# Fitting a minibinder to a bacterial cupin domain

The site on this bacterial cupin domain-containing protein poses a problem of mixed chemistry. Its strands place acidic and basic side chains among aromatic rings, and the surrounding loops add prolines, polar groups and more charges. A binder has to cover nonpolar surface while compensating the polar groups that it takes away from water.

All structures and binding outcomes here are computed predictions, and none comes from an experiment.

Target sequence: MLMSIENVTKIEKGQGQVVVPVWNEGTASEDWKETEFRSFQNKTGSLFGGTWQGSPGRLVLEAYPYNEICVMLTGHVALVDSDGGRKDFKAGESFFVPKGFSGVWLTIEESSKIFIAVEND

Starting minibinder of 79 residues: HPLTEEEIREEIREYFELILRRAEQGHGRYTFPFIKQQAINYLQDNFPDSELAQEFVRFIPTATQEEFTARLEAFVESQ

In the starting model, the binder's first helix lies against target K43, T44 and E119. A binder loop from H27 to T31 meets a patch that includes target P21, W23, E36 and Y66, and the second helix runs past target V19 and back to K43. Each trial makes one or more swaps in the best design so far, called the incumbent, and is judged against it.

## Trial 1: Q38→Y

Q38→Y is disfavored by the calculation. Binder Q38, on helix 2, only grazes target Q41 and G45. With tyrosine there, the model cannot place the binder reliably, so the new contacts are unknown. The larger, stiffer side chain may be hard to accommodate. The starting design remains the incumbent.

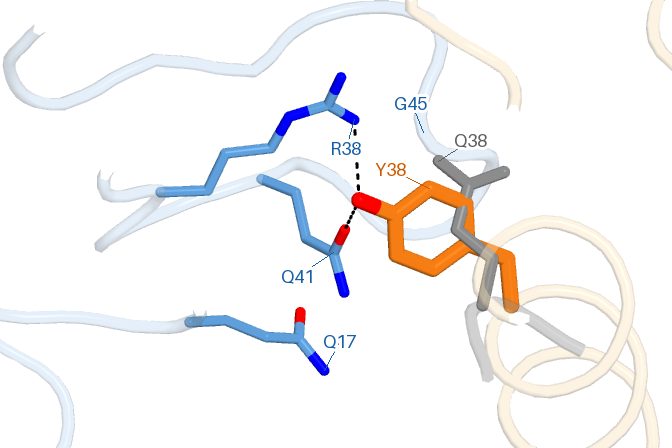
Q38→Y near target Q17, R38, Q41 and G45, with the old side chain gray, the new one orange and target residues blue. Dashes in these pictures mark polar contacts in a single prediction; the discussion ignores those that don't recur across predictions.

## Trial 2: R29→M

With R29→M, the design is predicted to bind more weakly. In the binder loop, R29 forms salt bridges with target E36 and E68, hydrogen-bonds to target Y64, and rests against target P21, W23, F48, Y66 and F115. The methionine variant has no dependable pose. Methionine is long and flexible but uncharged, which suggests that a nonpolar chain alone is not enough here. Arginine stays.

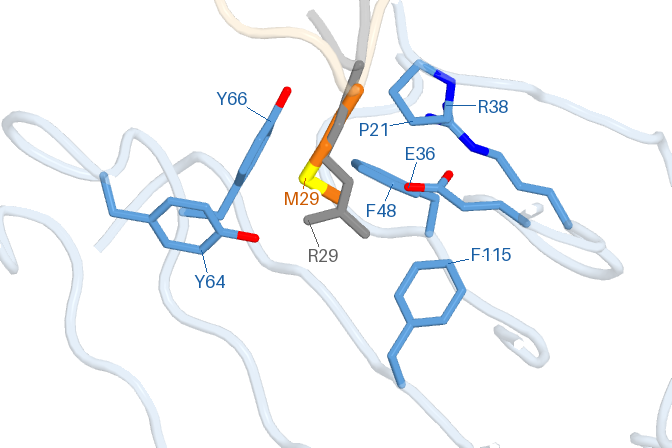
R29→M among target P21, E36, R38, F48, Y64, Y66 and F115.

## Trial 3: F34→I

The F34→I variant is expected to be a stronger binder. On helix 2, binder F34 lies against target Q17, V19 and R38, whereas isoleucine just brushes V19. Elsewhere, binder Y30 gains packing against target E119. The smaller side chain may let the neighboring loop settle better, so less contact at one position need not mean a poorer interface. I34 is carried forward in the new incumbent.

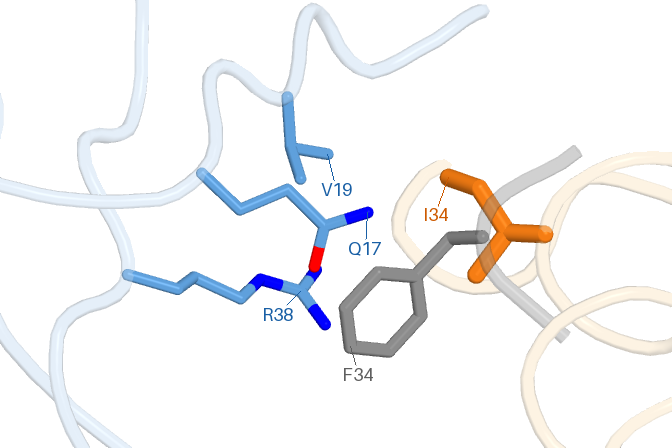
F34→I beside target Q17, V19 and R38.

## Trial 4: L18→N + R29→Y

L18→N + R29→Y is predicted to diminish binding greatly. Binder L18, on helix 1, lightly touches target T44, E119 and N120, while binder R29 pairs with target E36 and E68. No reliable pose emerges for the variant. Tyrosine cannot replace the salt bridges, and asparagine suits a helix less well than leucine, so either swap could contribute. Neither is kept.

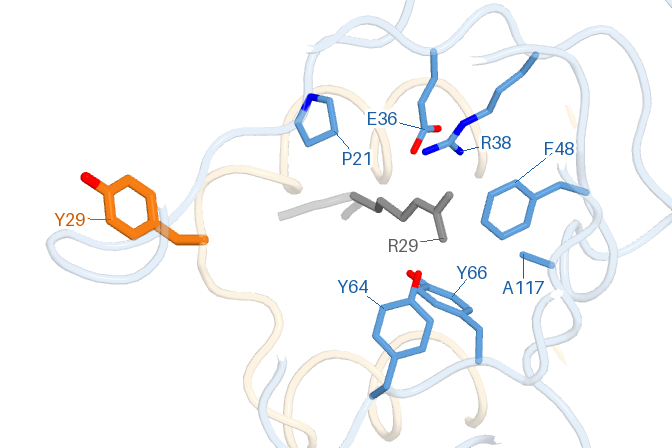
R29→Y, overlaid on the earlier design's pose, with target E36, R38, F48, Y64 and Y66.

## Trial 5: L18→Y + T69→I

The calculation disfavors L18→Y + T69→I. Binder L18 sits at the edge of the target's T44 loop, and binder T69, on helix 4, has no lasting contact with the target. The variant's placement is uncertain. Tyrosine might crowd the interface or isoleucine might disturb the binder itself, and the pair cannot separate these possibilities.

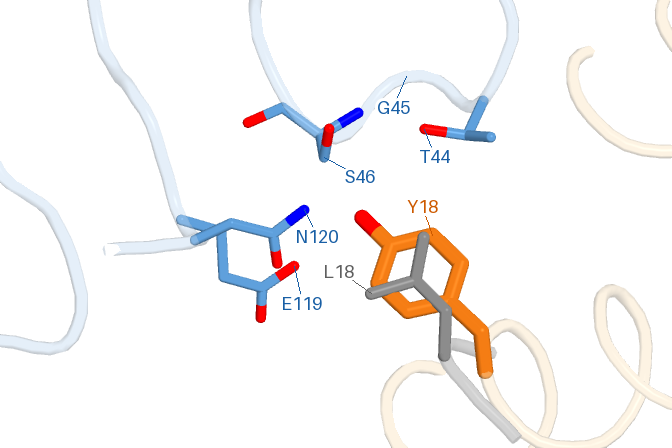
L18→Y near target T44, G45, S46, E119 and N120.

## Trial 6: L18→F + R29→D

L18→F + R29→D is expected to give a much weaker binder. Phenylalanine enlarges a side chain that only skims the target, while aspartate puts a short, negative group where arginine pairs with target E36 and E68. Charge repulsion is a plausible cause, although there is no trustworthy pose to show it and the phenylalanine may contribute.

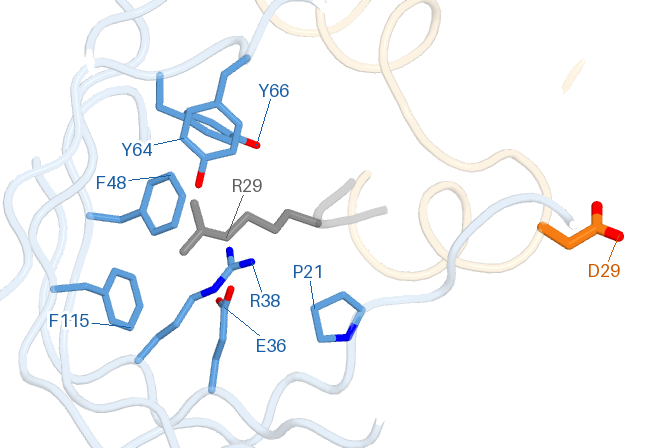
R29→D, superimposed on the earlier design's pose, with target E36, R38, F48, Y66 and F115.

## Trial 7: E11→Q

E11→Q is predicted to diminish binding. On helix 1, binder E11 forms a salt bridge with target K43, whereas glutamine makes no persistent target contact. Because the side chains are similar in size and shape, the comparison points to the negative charge as the useful feature. The incumbent keeps E11.

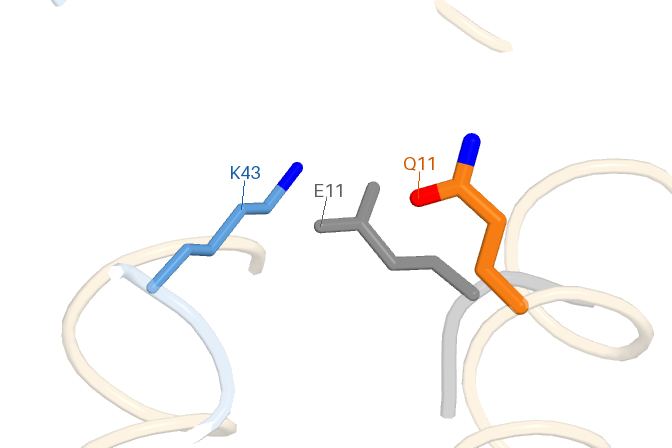
E11→Q beside target K43.

## Trial 8: G28→E + R29→E

G28→E + R29→E is strongly disfavored by the calculation. In the incumbent, the backbone of binder G28 hydrogen-bonds to the backbone of target V22, and binder R29 reaches the target's glutamates. The variant cannot be placed with confidence. Adjacent acidic residues probably suit this patch poorly, and replacing glycine may also restrict the shape of the loop.

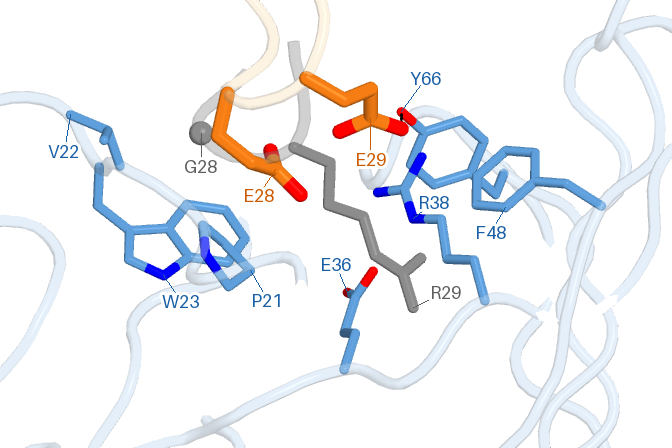
G28→E + R29→E with target P21, V22, W23, E36, R38, F48 and Y66.

## Trial 9: G26→L + Y30→R

The design carrying G26→L + Y30→R is predicted to bind far more weakly. Binder G26 makes glancing contact with target N24, while binder Y30 lies against target Y66 and E119 and hydrogen-bonds to the latter. Arginine could in principle pair with that glutamate, but the model finds no convincing arrangement. Losing the aromatic ring, the flexible glycine or both may be responsible.

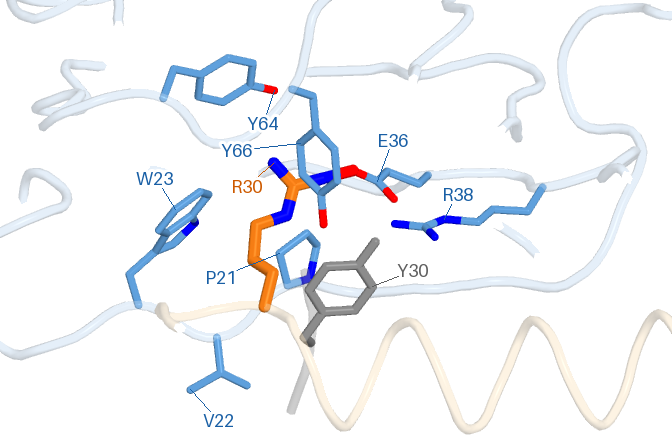
Y30→R with target P21, V22, W23, E36, R38, Y64 and Y66.

## Trial 10: R29→L

On its own, R29→L is predicted to diminish binding sharply. Arginine combines packing against target P21, F48 and Y66 with polar bonds to target E36, E68 and Y64. Leucine can offer only packing, and its variant has no well-defined pose. As with methionine, the likely lesson is that hydrophobic surface cannot stand in for the charged tip.

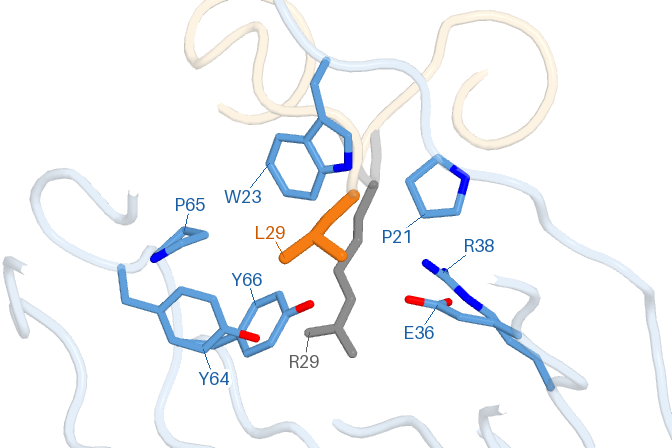
R29→L among target P21, W23, E36, R38, Y64, P65 and Y66.

## Trial 11: Y15→L + Y42→F

A weaker binder is expected from Y15→L + Y42→F. Binder Y15 rests on target T44, and leucine loses that contact. Binder Y42 covers target K43 and T44, while phenylalanine retains only K43.

The effects spread. Binder Y30 gains a hydrogen bond to the backbone of target G45 and packing against target F48. However, binder E11 loses its salt bridge, and binder R22 and T31 lose their packing against target E119 and V22, respectively. Together the tyrosines may help seat the helices around the target loop, and both are retained.

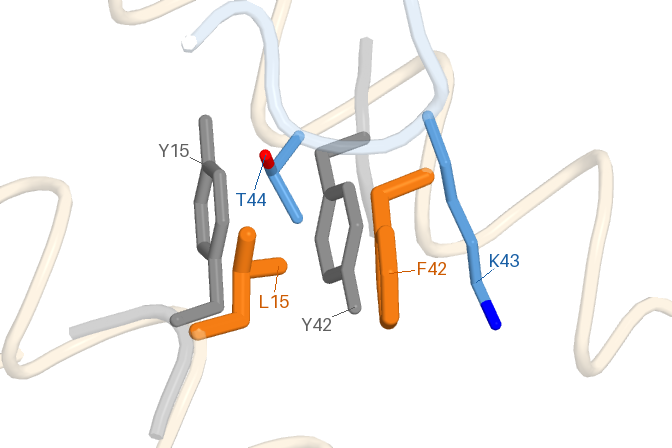
Y15→L + Y42→F around target K43 and T44.

## Trial 12: R29→H

R29→H is disfavored by the calculation. Histidine can form hydrogen bonds and stack against rings, but it is shorter than arginine and mostly uncharged at neutral pH. It probably cannot reproduce the salt bridges to target E36 and E68, though the variant's pose is too uncertain to tell.

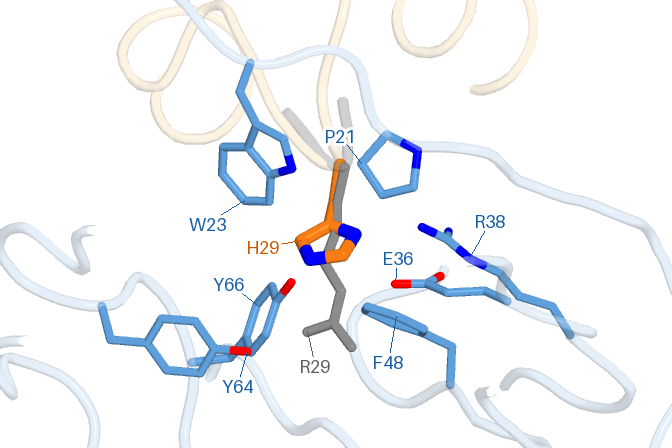
R29→H among target P21, W23, E36, R38, F48, Y64 and Y66.

## Trial 13: G28→L + T31→V

With G28→L + T31→V, predicted binding is much weaker. Both binder positions meet target V22, G28 through a backbone hydrogen bond and T31 through packing. The variant yields no reliable complex. Valine resembles threonine in shape, so the loss of glycine is the more obvious suspect, but neither swap is tested alone.

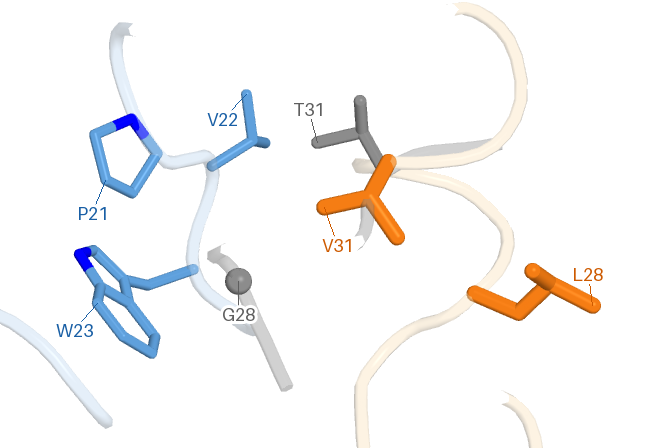
G28→L + T31→V, laid onto the earlier design's pose, beside target P21, V22 and W23.

## Trial 14: H27→I + Y42→W

H27→I + Y42→W is expected to make a weaker binder. Binder H27 lies against target W23, P65 and Y66 and hydrogen-bonds to Y66, while binder Y42 covers target K43 and T44. The new contacts cannot be assigned with confidence. Isoleucine lacks a polar side chain, and tryptophan may be too bulky for its place. The incumbent is still the F34→I design.

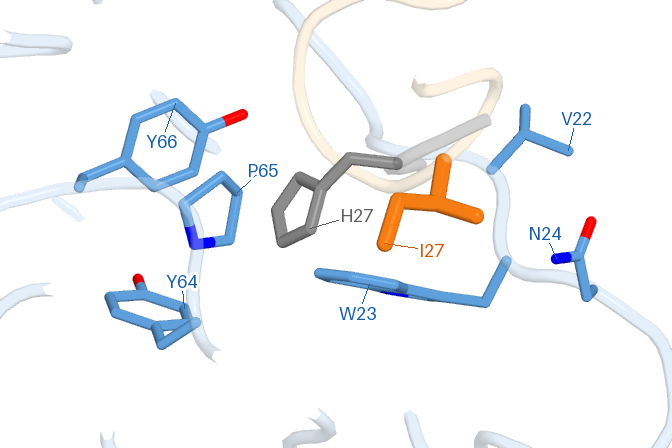
H27→I near target V22, W23, N24, Y64, P65 and Y66.

## Trial 15: N46→Y + F47→Y

N46→Y + F47→Y is predicted to boost binding greatly. At the end of helix 2, binder Y46 lies against target K43, as the asparagine does in the incumbent. In the following loop, binder F47 has no steady contact, but Y47 hydrogen-bonds to target K43. Tyrosine suits lysine because its ring can cover the hydrocarbon chain and its hydroxyl can accept a hydrogen bond from the charged end.

Contacts also shift farther away. Binder Q25 takes over from H27 in packing against target P65 and hydrogen-bonding to target Y66, while binder H27 now bonds to the backbone of target N24. The gain cannot be assigned to either swap alone, and both enter the incumbent.

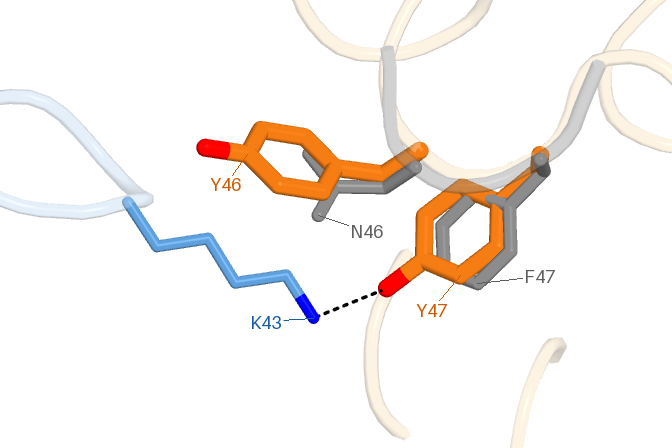
N46→Y + F47→Y beside target K43.

## Trial 16: Q44→R

The Q44→R variant is predicted to bind more weakly. Neither side chain at this helix 2 position keeps contact with the target. Even so, binder Q25 loses its contacts with target P65 and Y66, and binder H27 gives up its bond to target N24 and returns to P65. Local contacts do not explain this distant shift. Q44 stays.

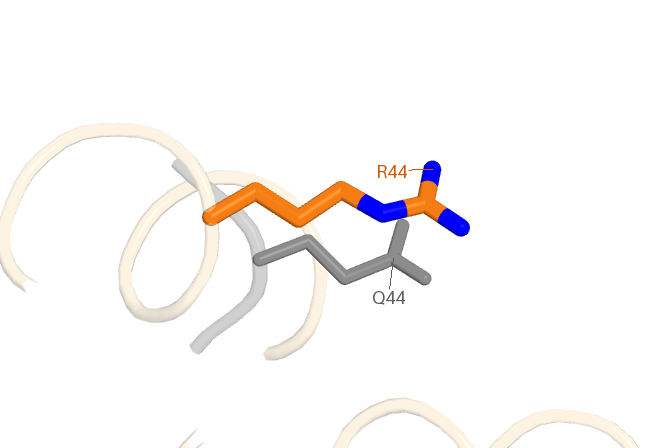
Q44→R on the binder, with no target residue close enough to be drawn.

## Trial 17: R29→L

Made in the present incumbent, R29→L is again strongly disfavored by the calculation. This time the contacts can be read. Leucine rests against target P21 and Y66, but the salt bridges to target E36 and E68, the hydrogen bond to Y64 and the packing against F48 are gone. Binder Q25 also loses target P65 and Y66, and binder H27 loses its bond to target N24. This suggests that arginine helps position the whole neighboring segment.

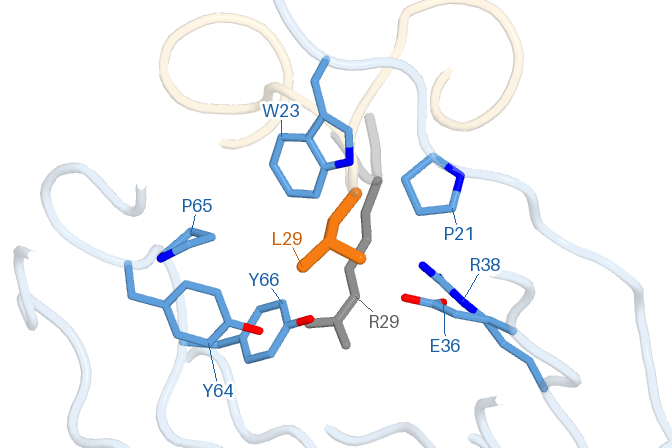
R29→L with target P21, W23, E36, R38, Y64, P65 and Y66.

## Trial 18: E11→R + L18→P

A far weaker binder is expected from E11→R + L18→P. In the incumbent, binder E11 pairs with target K43 and binder L18 rests on target T44. The variant has no credible pose. Arginine would put a positive charge near the lysine, and proline tends to break helices, so either could unseat helix 1. Neither is kept.

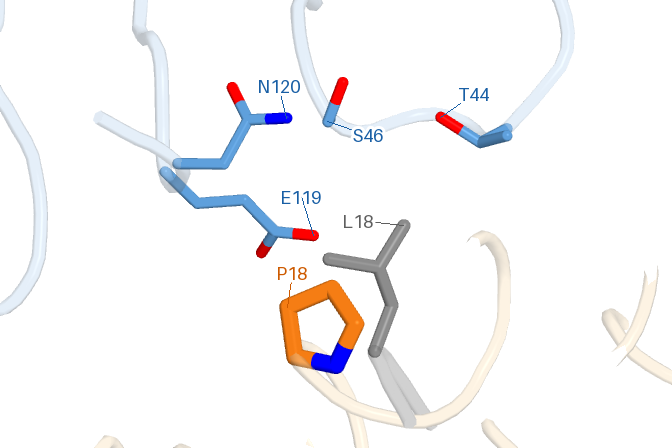
L18→P, overlaid on the earlier design's pose, near target T44, S46, E119 and N120.

## Trial 19: Q25→I + E67→Q

With Q25→I + E67→Q, the design is predicted to bind more tightly. At the end of helix 1, binder I25 keeps the packing against target P65 but gives up the hydrogen bond to target Y66. Binder position 67, on helix 4, has no steady target contact before or after.

Binder R29 moves its hydrogen bond from target Y64 to Y66 and gains packing against target F115. Meanwhile, binder R22 loses a bond to the backbone of target G45, and binder Y30 loses packing against target E119. Isoleucine may be a better partner for the nonpolar proline ring, but the removal of a negative charge at position 67 could also matter. Both swaps are carried forward.

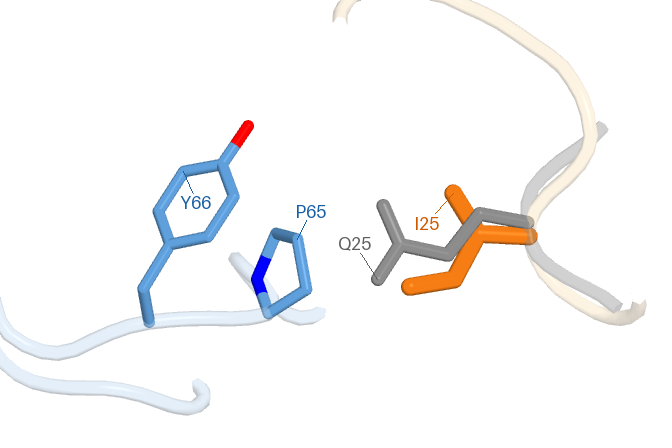
Q25→I beside target P65 and Y66.

## The final design: Q25→I + F34→I + N46→Y + F47→Y + E67→Q

The design from trial 19 is the best overall. The calculation strongly favors it over the start and models its interface with confidence.

Final sequence: HPLTEEEIREEIREYFELILRRAEIGHGRYTFPIIKQQAINYLQDYYPDSELAQEFVRFIPTATQEQFTARLEAFVESQ

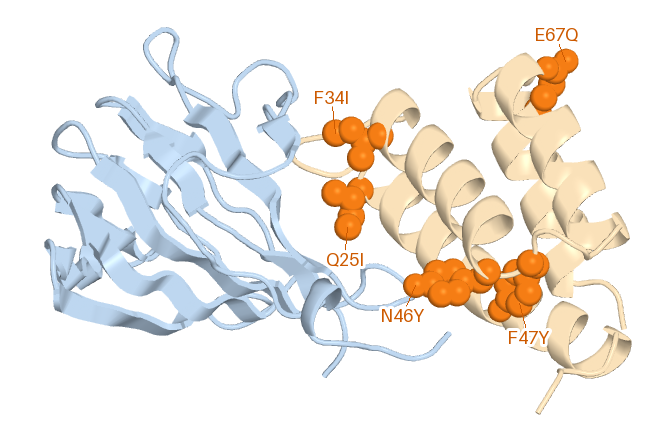
The final complex, with the target pale blue, the binder pale orange and the side chains that differ from the start as orange spheres.

## What this target wants from a binder

The predictions most consistently favor arginine at binder position 29. Its charged tip pairs with target E36 and E68, despite the nearby target R38, and the side chain packs among target F48, Y66 and F115. The favored loop also keeps G28 for a backbone bond to target V22, H27 against target W23 and N24, and Y30 against target Y66 and E119. The evidence for these neighbors is less direct because it comes from paired swaps.

Around target K43 and T44, the predictions favor a negative charge at binder position 11 and packing from binder Y15, L18, Y42 and Y46. Binder Y47 is favored together with Y46, although its hydrogen bond to the lysine is not among the final contacts. Binder R22 links target T44 and E119 but is never varied. At the edges, isoleucine is preferred to phenylalanine at binder position 34, and isoleucine at 25 is favored in combination with Q67.

The calculations argue against replacing binder R29, neutralizing E11, or introducing tyrosine at 38 or arginine at 44. With the caution due to paired swaps, they also argue against large side chains in place of the loop glycines and against proline within helix 1.